The target was an HPt domain-containing protein from Erythrobacteraceae.

Target sequence: MKGRPPVDDPIEEETDPELRALFEQRRQASLDAVDAALASHSIDAEQKQEIAELLHQVTGVAAYFGEADLGERCRVDERRLLQSADQQETRQLLEMLRPRLAGCETPPS

Starting minibinder sequence: SIFKEILKILEKEVKEVVEIVEKNKGKKFYIKLDYIILLFKVLKNLIEKKKKPEKIINQINFLTDDIIKVLKELKALQ

Structure prediction before any mutation:
Amino acid sequence: MKGRPPVDDPIEEETDPELRALFEQRRQASLDAVDAALASHSIDAEQKQEIAELLHQVTGVAAYFGEADLGERCRVDERRLLQSADQQETRQLLEMLRPRLAGCETPPS
Amino acid sequence: SIFKEILKILEKEVKEVVEIVEKNKGKKFYIKLDYIILLFKVLKNLIEKKKKPEKIINQINFLTDDIIKVLKELKALQ
């Protein structure tokens, strides 16, 4: 029950501009939280938990907006972030996550 | 239809949660509220716009389960 099944057709619902705007707000909120954490001198547990929750939210709906690859990456990144043990590992994860949220990375195949 | 009855129940629950969040105000409440509103609108769109919702019942169930989970989390934060 921890995984989400993929939707059958990723193109449905992406034409509703109100719904897409709400999804993009979640994606942007995730990116903003990542940027704030990277700008911090020390990333605390509260920031980690906030980012993890925002990634979970992107994971939950991404496929319905044609972003299934982003959703899969966010699911993996959420788990890795919660498992990260120290500041260096956490920063490296956030640096890798940032271009995925911004739309600058080629999806892995 | 049973799907529209489910929507009616969930819509009532979401409206009650909106009132809880308005009274308690806090970043953690708004993050969860924003998500449950998005989940509900996606679920409503799937049920109302698909001619055969029984073909997407796994998707409907997952969205419904997430809404129920977030409702419980919001009530626990009170």
């Amino acid at each position: 029950m921890k995984g989400r099944p993929p939707v059958d057709d990723p193109i449905e619902e992406e034409t509703d501009p109100e719904l897409r705007a709400l999804f993009e707000q979640r994606r942007q909120a995730s990116l903003d939280a990542v940027d704030a954490a990277l700008a911090s001198h020390s990333i605390d547990a509260e920031q980690k938990q906030e980012i993890a929750e925002l990634l979970h939210q992107v994971t939950g709906v991404a496929a319905y907006f044609g972003e299934a690859d982003l959703g899969e990456r966010c699911r993996v990144d959420e788990r890795r972030l919660l498992q990260s043990a120290d500041q260096q590992e956490t920063r490296q994860l956030l640096e890798m996550l940032r271009p995925r949220l911004a739309g600058c990375e080629t999806p892995p195949s | 239809s049973i799907f529209k009855e489910i929507l009616k129940i969930l819509e009532k629950e979401v409206k009650e949660v909106v009132e809880i969040v308005e009274k308690n105000k806090g970043k953690k409440f708004y993050i969860k509220l924003d998500y449950i509103i998005l989940l509900f609108k996606v679920l409503k769109n799937l049920i109302e716009k698909k001619k055969k919702p029984e073909k997407i019942i796994n998707q409907i169930n997952f969205l419904t389960d997430d809404i129920i989970k977030v409702l419980k989390e919001l009530k626990a934060l009170q």

All structures and binding outcomes described here were predicted computationally, and none was measured.

## Step 1: I31->Y/K69->Q

The binder mutations I31->Y/K69->Q were expected to reduce affinity relative to the starting design, which remained the parent. On helix 2, I31 had rested against target E53. The larger tyrosine lay against target E50 and L54 instead, hydrogen bonding to E50 and keeping a backbone hydrogen bond to target Q57. On helix 3, Q69 lost the lysine's marginal contact with target H56. These changes did not clearly explain the decline.

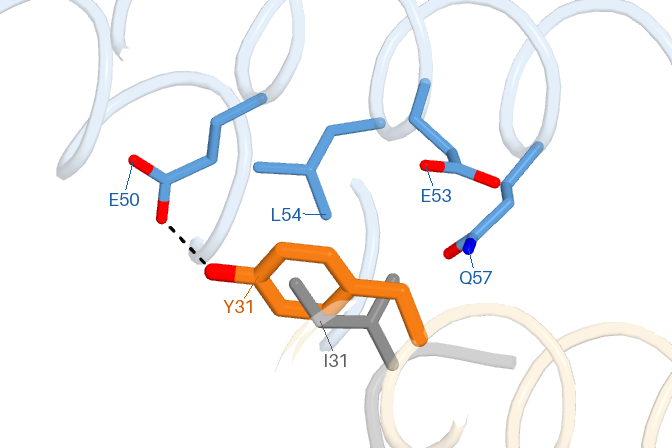
I31->Y near target E50, E53, L54 and Q57, with the old side chain in gray, the new one in orange and target residues in blue. In every panel, a dashed line is a polar contact in that particular model; some don't hold up in repeat predictions, and the text doesn't count them.

## Step 2: L46->A/D66->N

Predicted affinity fell with L46->A/D66->N, and the pair was dropped. L46 on helix 2 had packed against target Y64, which alanine scarcely reached. N66 on helix 3 gained a hydrogen bond to target H56, but the pose shifted and binder L63 also left Y64. Reduced nonpolar cover on that ring may have outweighed the new polar contacts.

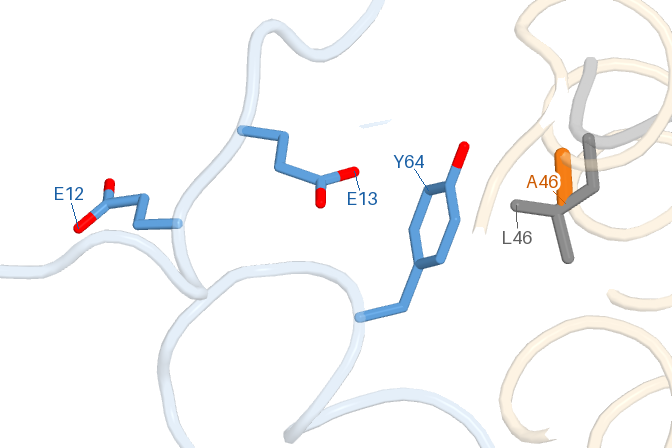
L46->A beside target E12, E13 and Y64.

## Step 3: K50->S

The loop mutation K50->S was expected to reduce affinity and was not kept. Both side chains only grazed target E12. Elsewhere, binder Q59 and L63 lost their packing against target Y64, while binder N45 gained a hydrogen bond to it. Removing a positive charge near an acidic target loop may have weakened longer-range attraction.

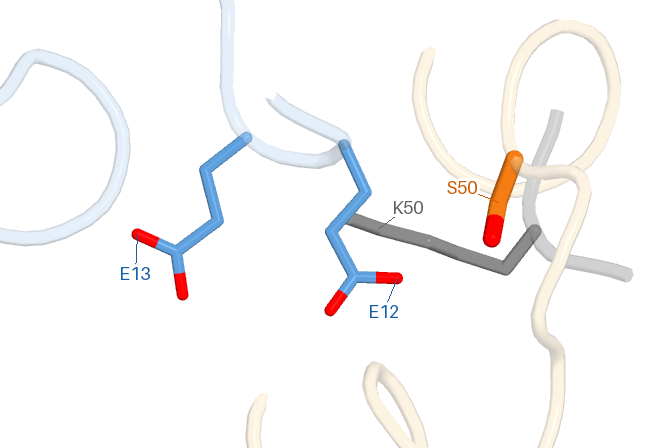
K50->S near target E12 and E13.

## Step 4: K50->I/F62->I

A large loss of affinity was predicted for K50->I/F62->I, which was discarded. In the parent, K50 lay near target E12, and F62 on helix 3 leaned on target R4 and P5. The variant could not be placed reliably, so its contacts were unknown. Losing the charge, the aromatic ring or both could have been responsible.

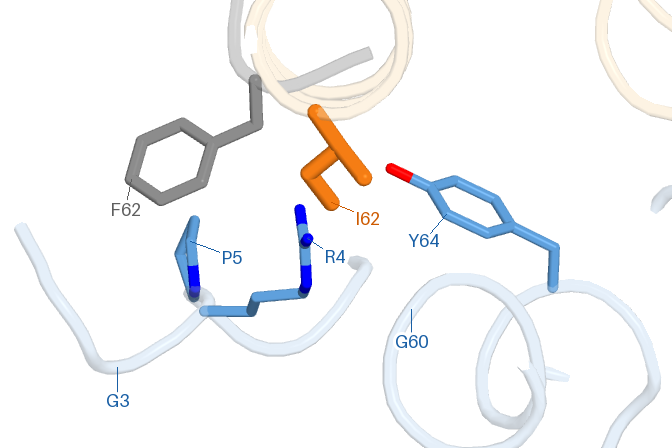
F62->I overlaid on the parent's pose, with target G3, R4, P5, G60 and Y64.

## Step 5: L39->Q/F62->K

L39->Q/F62->K was expected to reduce affinity, leaving the parent in place. Position 39 on helix 2 stayed at the fringe of target V61. K62 exchanged the ring's packing against target R4 and P5 for a hydrogen bond to the backbone of target G60. The binder also moved, withdrawing its Q59 and L63 from target Y64. The new hydrogen bonding apparently did not repay the lost packing.

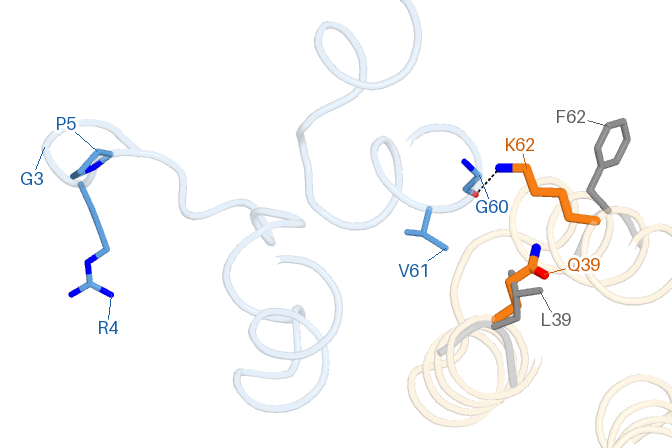
L39->Q/F62->K with target G3, R4, P5, G60 and V61.

## Step 6: L38->F/F62->Y

With L38->F/F62->Y, predicted affinity was essentially unchanged, and the parent was retained. L38 on helix 2 had sat against target L22, R26 and V61, and phenylalanine additionally reached target F23 and F65. Y62 lay against target K2, P5, P6 and G60. Binder Q59 and L63 again left target Y64, which may have offset the broader aromatic contact.

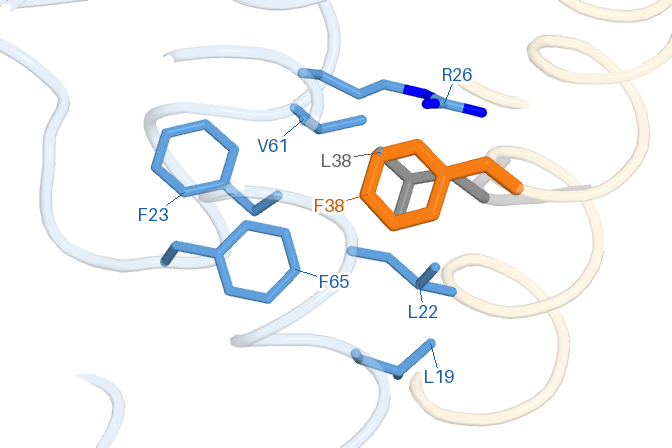
L38->F among target L19, L22, F23, R26, V61 and F65.

## Step 7: Y35->Q/V42->W

The helix 2 pair Y35->Q/V42->W was expected to reduce affinity sharply and was rejected. Y35 had contacted target Q57, and V42 had fitted against target Y64 and F65. No dependable pose emerged for the variant. Tryptophan may have been too bulky for the valine's space, although its effect could not be separated from losing the ring at position 35.

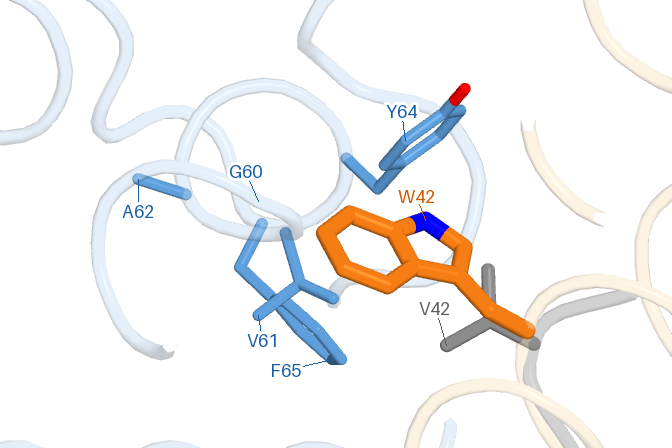
V42->W superimposed on the parent's pose, near target V61, Y64 and F65.

## Step 8: D34->E/L38->K

Predicted affinity dropped steeply with D34->E/L38->K, so neither mutation was kept. D34 on helix 2 had formed a salt bridge with target R26, beside the patch occupied by binder L38. The variant's placement was too uncertain to assign contacts. Glutamate preserved the charge, making lysine the likelier cause: it would bring a positive charge against nonpolar target L22 and V61 and close to R26.

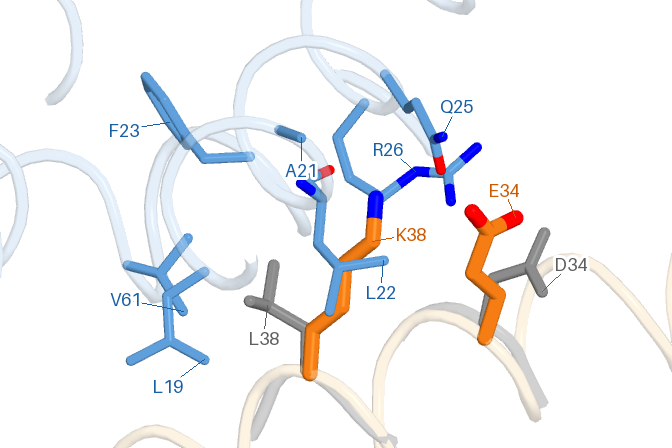
D34->E/L38->K laid onto the parent's pose, with target L22, F23, R26 and V61.

## Step 9: Y35->F

Y35->F was expected to enhance affinity greatly, and this variant became the parent. The ring still lay against target Q57, but the pose shifted. Binder K41 reached target L22, and binder N45 packed against target I11 and hydrogen bonded to target D16, while binder I31 and K32 stopped packing against target E53. Only a hydroxyl had been removed, suggesting that this polar group was costly to bury or had obstructed a better fit.

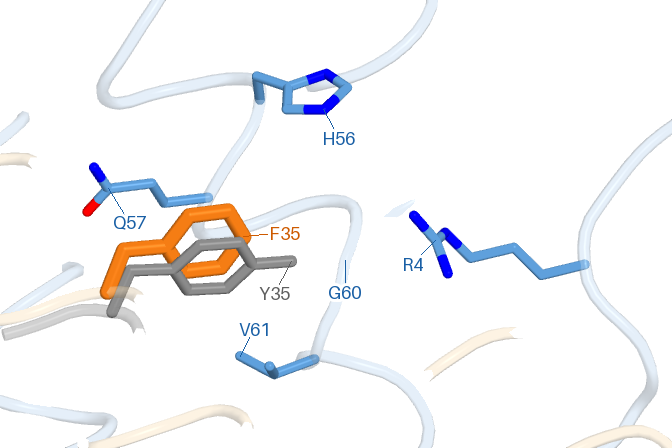
Y35->F with target R4, H56, Q57, G60 and V61.

## Step 10: L38->F

On the new parent, L38->F alone was expected to reduce affinity substantially and was set aside. Leucine already contacted target L22, R26, V61 and F65, and phenylalanine added target F23. However, binder K41 and N45 lost the contacts they had gained in step 9. In this setting, accommodating the larger ring seemed to cost interactions further along helix 2.

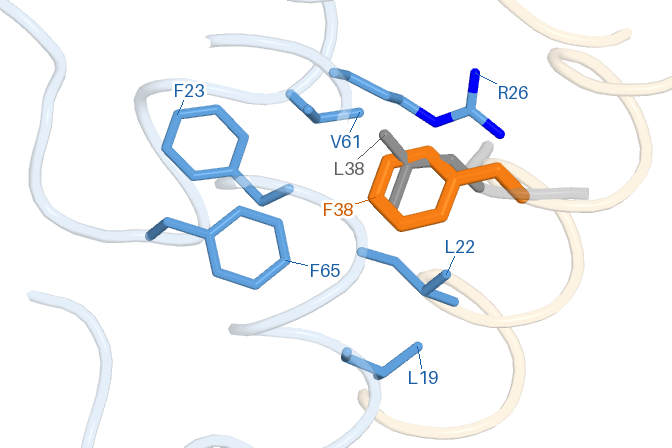
L38->F facing target L19, L22, F23, R26, V61 and F65.

## Step 11: F62->K

F62->K lowered predicted affinity and was not adopted. The phenylalanine had lain across target G3, R4 and P5, whereas lysine found no lasting partner. Binder N58 and Q59 also parted from target P5. A flexible, charged side chain was probably a poor substitute for the flat nonpolar surface that helped seat helix 3.

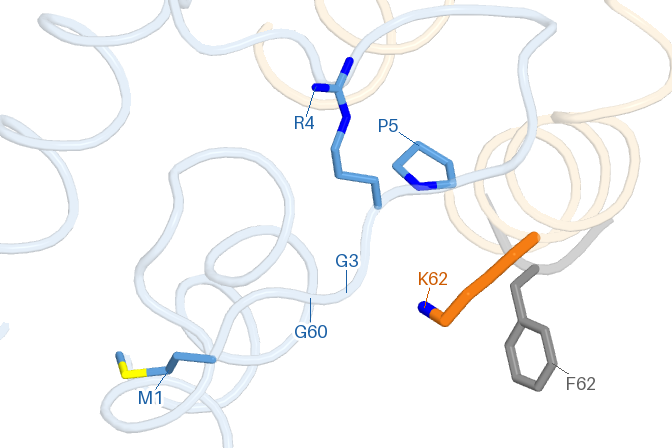
F62->K near target M1, G3, R4, P5 and G60.

## Step 12: L38->F/L71->Y

L38->F/L71->Y was expected to leave affinity about the same, and the parent stood. F38 added target L19 and F23 to the leucine's contacts, while position 71 on helix 3 engaged the target in neither form. In a shifted pose, binder F35 reached target R26, but binder K27 and I31 lost target E50. The penalty of step 10 was absent, suggesting that the effect of F38 depended on the surrounding sequence.

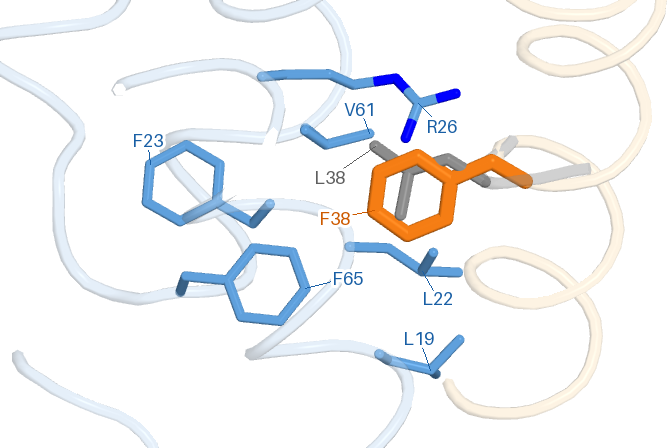
L38->F surrounded by target L19, L22, F23, R26, V61 and F65.

## Step 13: E13->L/F62->K

Much weaker binding was predicted for E13->L/F62->K, which was discarded. Position 13 on binder helix 1 had no stable target contact before or after. K62 gave up the ring's packing against target G3, R4 and P5 and merely brushed target G60 and Y64. Binder K41 and N45 also lost their step 9 contacts. The decline exceeded that of F62->K alone, hinting at an indirect cost from E13->L.

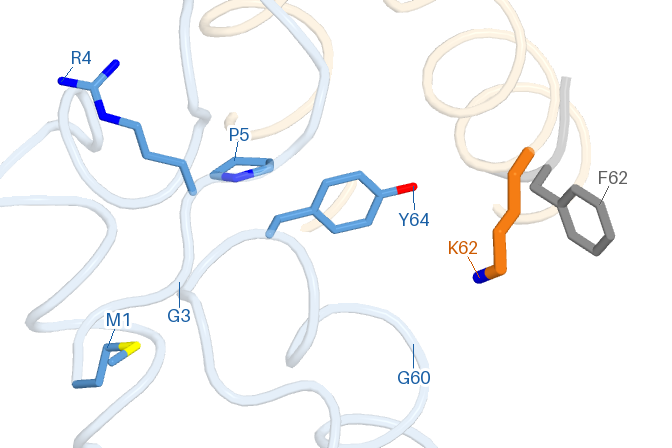
F62->K alongside target G3, R4, P5, G60 and Y64.

## Step 14: L71->Y

By itself, L71->Y was expected to reduce affinity markedly and was not retained. Neither residue made a persistent target contact, yet the pose moved, breaking the salt bridges from binder K27 to target E50 and from binder D34 to target R26. Tyrosine may have altered packing within the binder, but no direct contact accounted for the result.

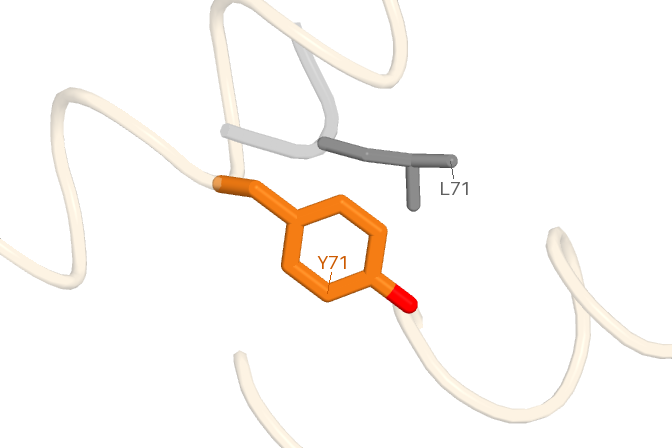
L71->Y with the parent laid onto the variant's pose and no target residue near enough to draw.

## Step 15: L39->Q

The single mutation L39->Q brought a large fall in predicted affinity, so the parent was unchanged. Glutamine, like leucine, only skimmed target V61. The binder shifted and lost the same salt bridges as in step 14, although its F35 gained target V61. Position 39 appeared to act indirectly, perhaps through the seating of helix 2.

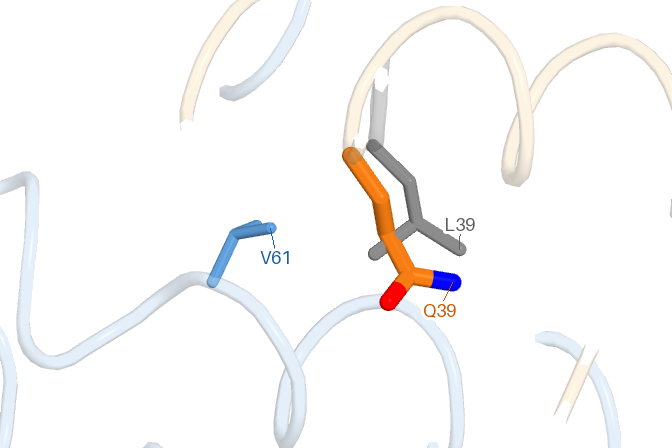
L39->Q next to target V61.

## Step 16: L38->F/L39->Q

Together, L38->F/L39->Q were expected to enhance affinity, and both joined F35 in the new parent. F38 extended the leucine's contacts to target L19 and F23, while Q39 remained marginal to target V61. The pose shifted, bringing binder F35 against target R26 and V61 and taking binder K27 and I31 away from target E50.

Each mutation alone had been strongly unfavorable on the same parent, so the gain belonged to the combination. One interpretation was that Q39 encouraged a pose that paid off only when a larger ring filled the target's hydrophobic patch. Similar contacts had brought no gain in step 12, however, so they were not a complete explanation.

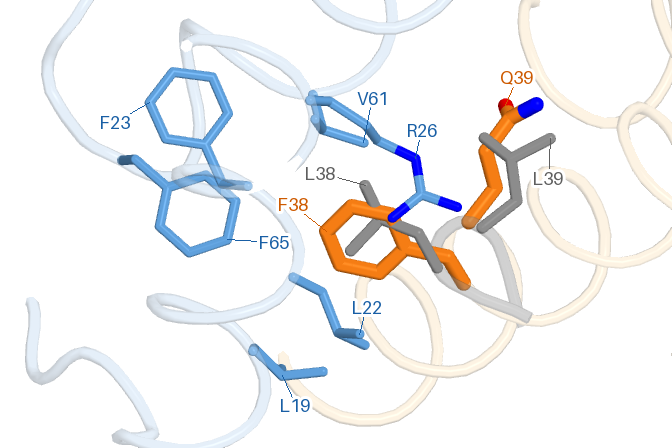
L38->F/L39->Q with target L19, L22, F23, R26, V61 and F65.

## Step 17: K32->P/D66->E

K32->P/D66->E was expected to reduce affinity severely and was rejected. In the parent, K32 formed a salt bridge with target E53, and D66 both hydrogen bonded to and packed against target H56. The variant had no reliable pose. Proline removed the charge and could have distorted helix 2, while the longer glutamate may have fitted the histidine poorly. Neither effect was isolated.

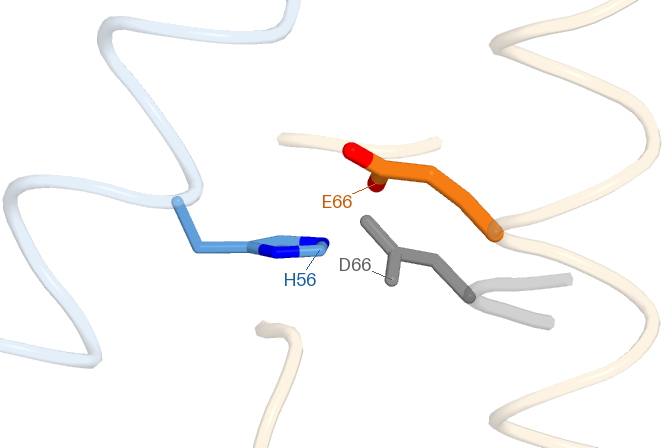
D66->E beside target H56.

## Step 18: L33->K/K49->N

Predicted affinity rose with L33->K/K49->N, and both helix 2 mutations were carried forward. Position 33 had no regular target partner in either form, and N49 lost the lysine's glancing contact with target E14. The salt bridge between binder D34 and target R26 also disappeared. The contacts did not explain the improvement, and neither mutation could be credited individually.

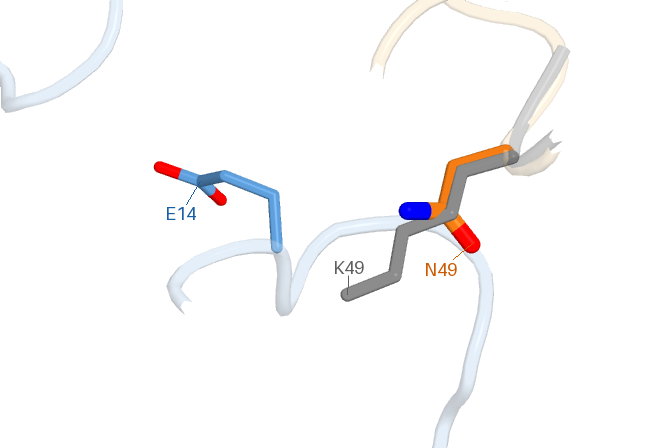
K49->N near target E14.

## Step 19: K55->V/F62->K

The helix 3 pair K55->V/F62->K was expected to reduce affinity greatly and was not kept. Position 55 made no sustained target contact either way. F62 now rested against target H56, T59 and G60, whereas lysine hardly reached G60. Binder Q59 lost its hydrogen bond to the G60 backbone, and binder F35 left target R26. Loss of the ring probably contributed, in line with step 11.

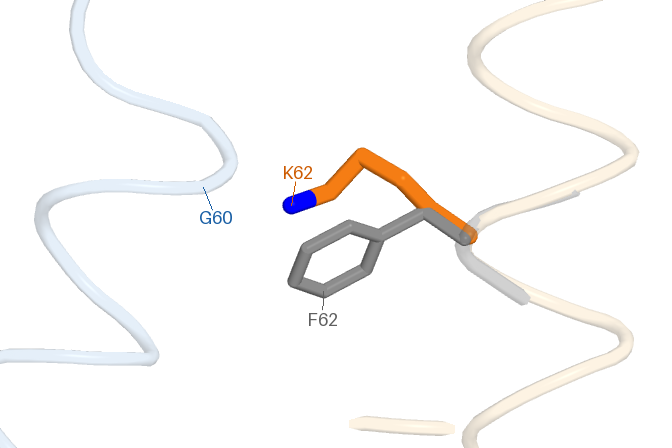
F62->K near target G60, with the parent laid onto the variant's pose.

## The best design and the target's preferences

The best design arose in step 18 and carried L33->K/Y35->F/L38->F/L39->Q/K49->N. Its interface was modelled with confidence, and its predicted affinity was far above that of the starting design.

Final sequence: SIFKEILKILEKEVKEVVEIVEKNKGKKFYIKKDFIIFQFKVLKNLIENKKKPEKIINQINFLTDDIIKVLKELKALQ

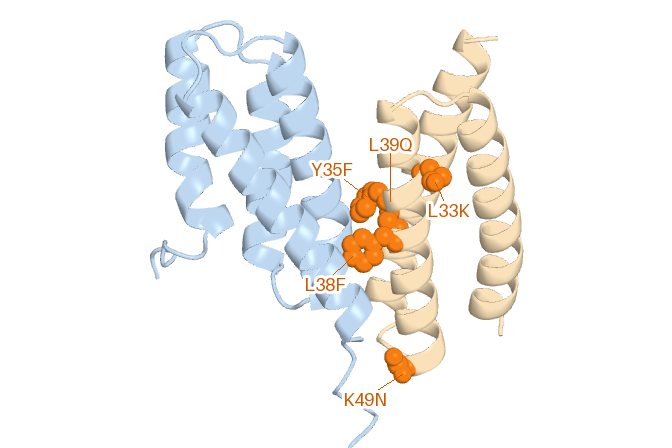
The final complex, with the target in pale blue, the binder in pale orange and side chains that differ from the start as orange spheres.

The predictions favored a nonpolar center on binder helix 2. Phenylalanine at position 35, lying against target R26, Q57 and V61, gave the only improvement traced to a single mutation. Position 38 called for a hydrophobic side chain facing target L19, L22, F23, V61 and F65, with phenylalanine surpassing leucine only alongside Q39. Aliphatic V42 and L46 on the binder covered target Y64. On helix 3, an aromatic residue was preferred at position 62, which ended against target H56, T59 and G60.

Polar contacts bordered this center, although none was tested alone. Binder K32 paired with target E53, and binder N45 and D66 hydrogen bonded to target Y64 and H56, respectively. Binder K51 and Q59 bonded to the target backbone at I11 and G60.

The predictions disfavored lysine at binder position 62 and serine in place of binder K50. Variants with a charge at 38, a bulky residue at 42, alanine at 46 or proline at 32 also fared poorly, though each carried a second mutation. F38, Q39 and Y71 were each unfavorable when introduced singly, so the predictions supported choosing position 38 together with residues that may influence how the binder sits.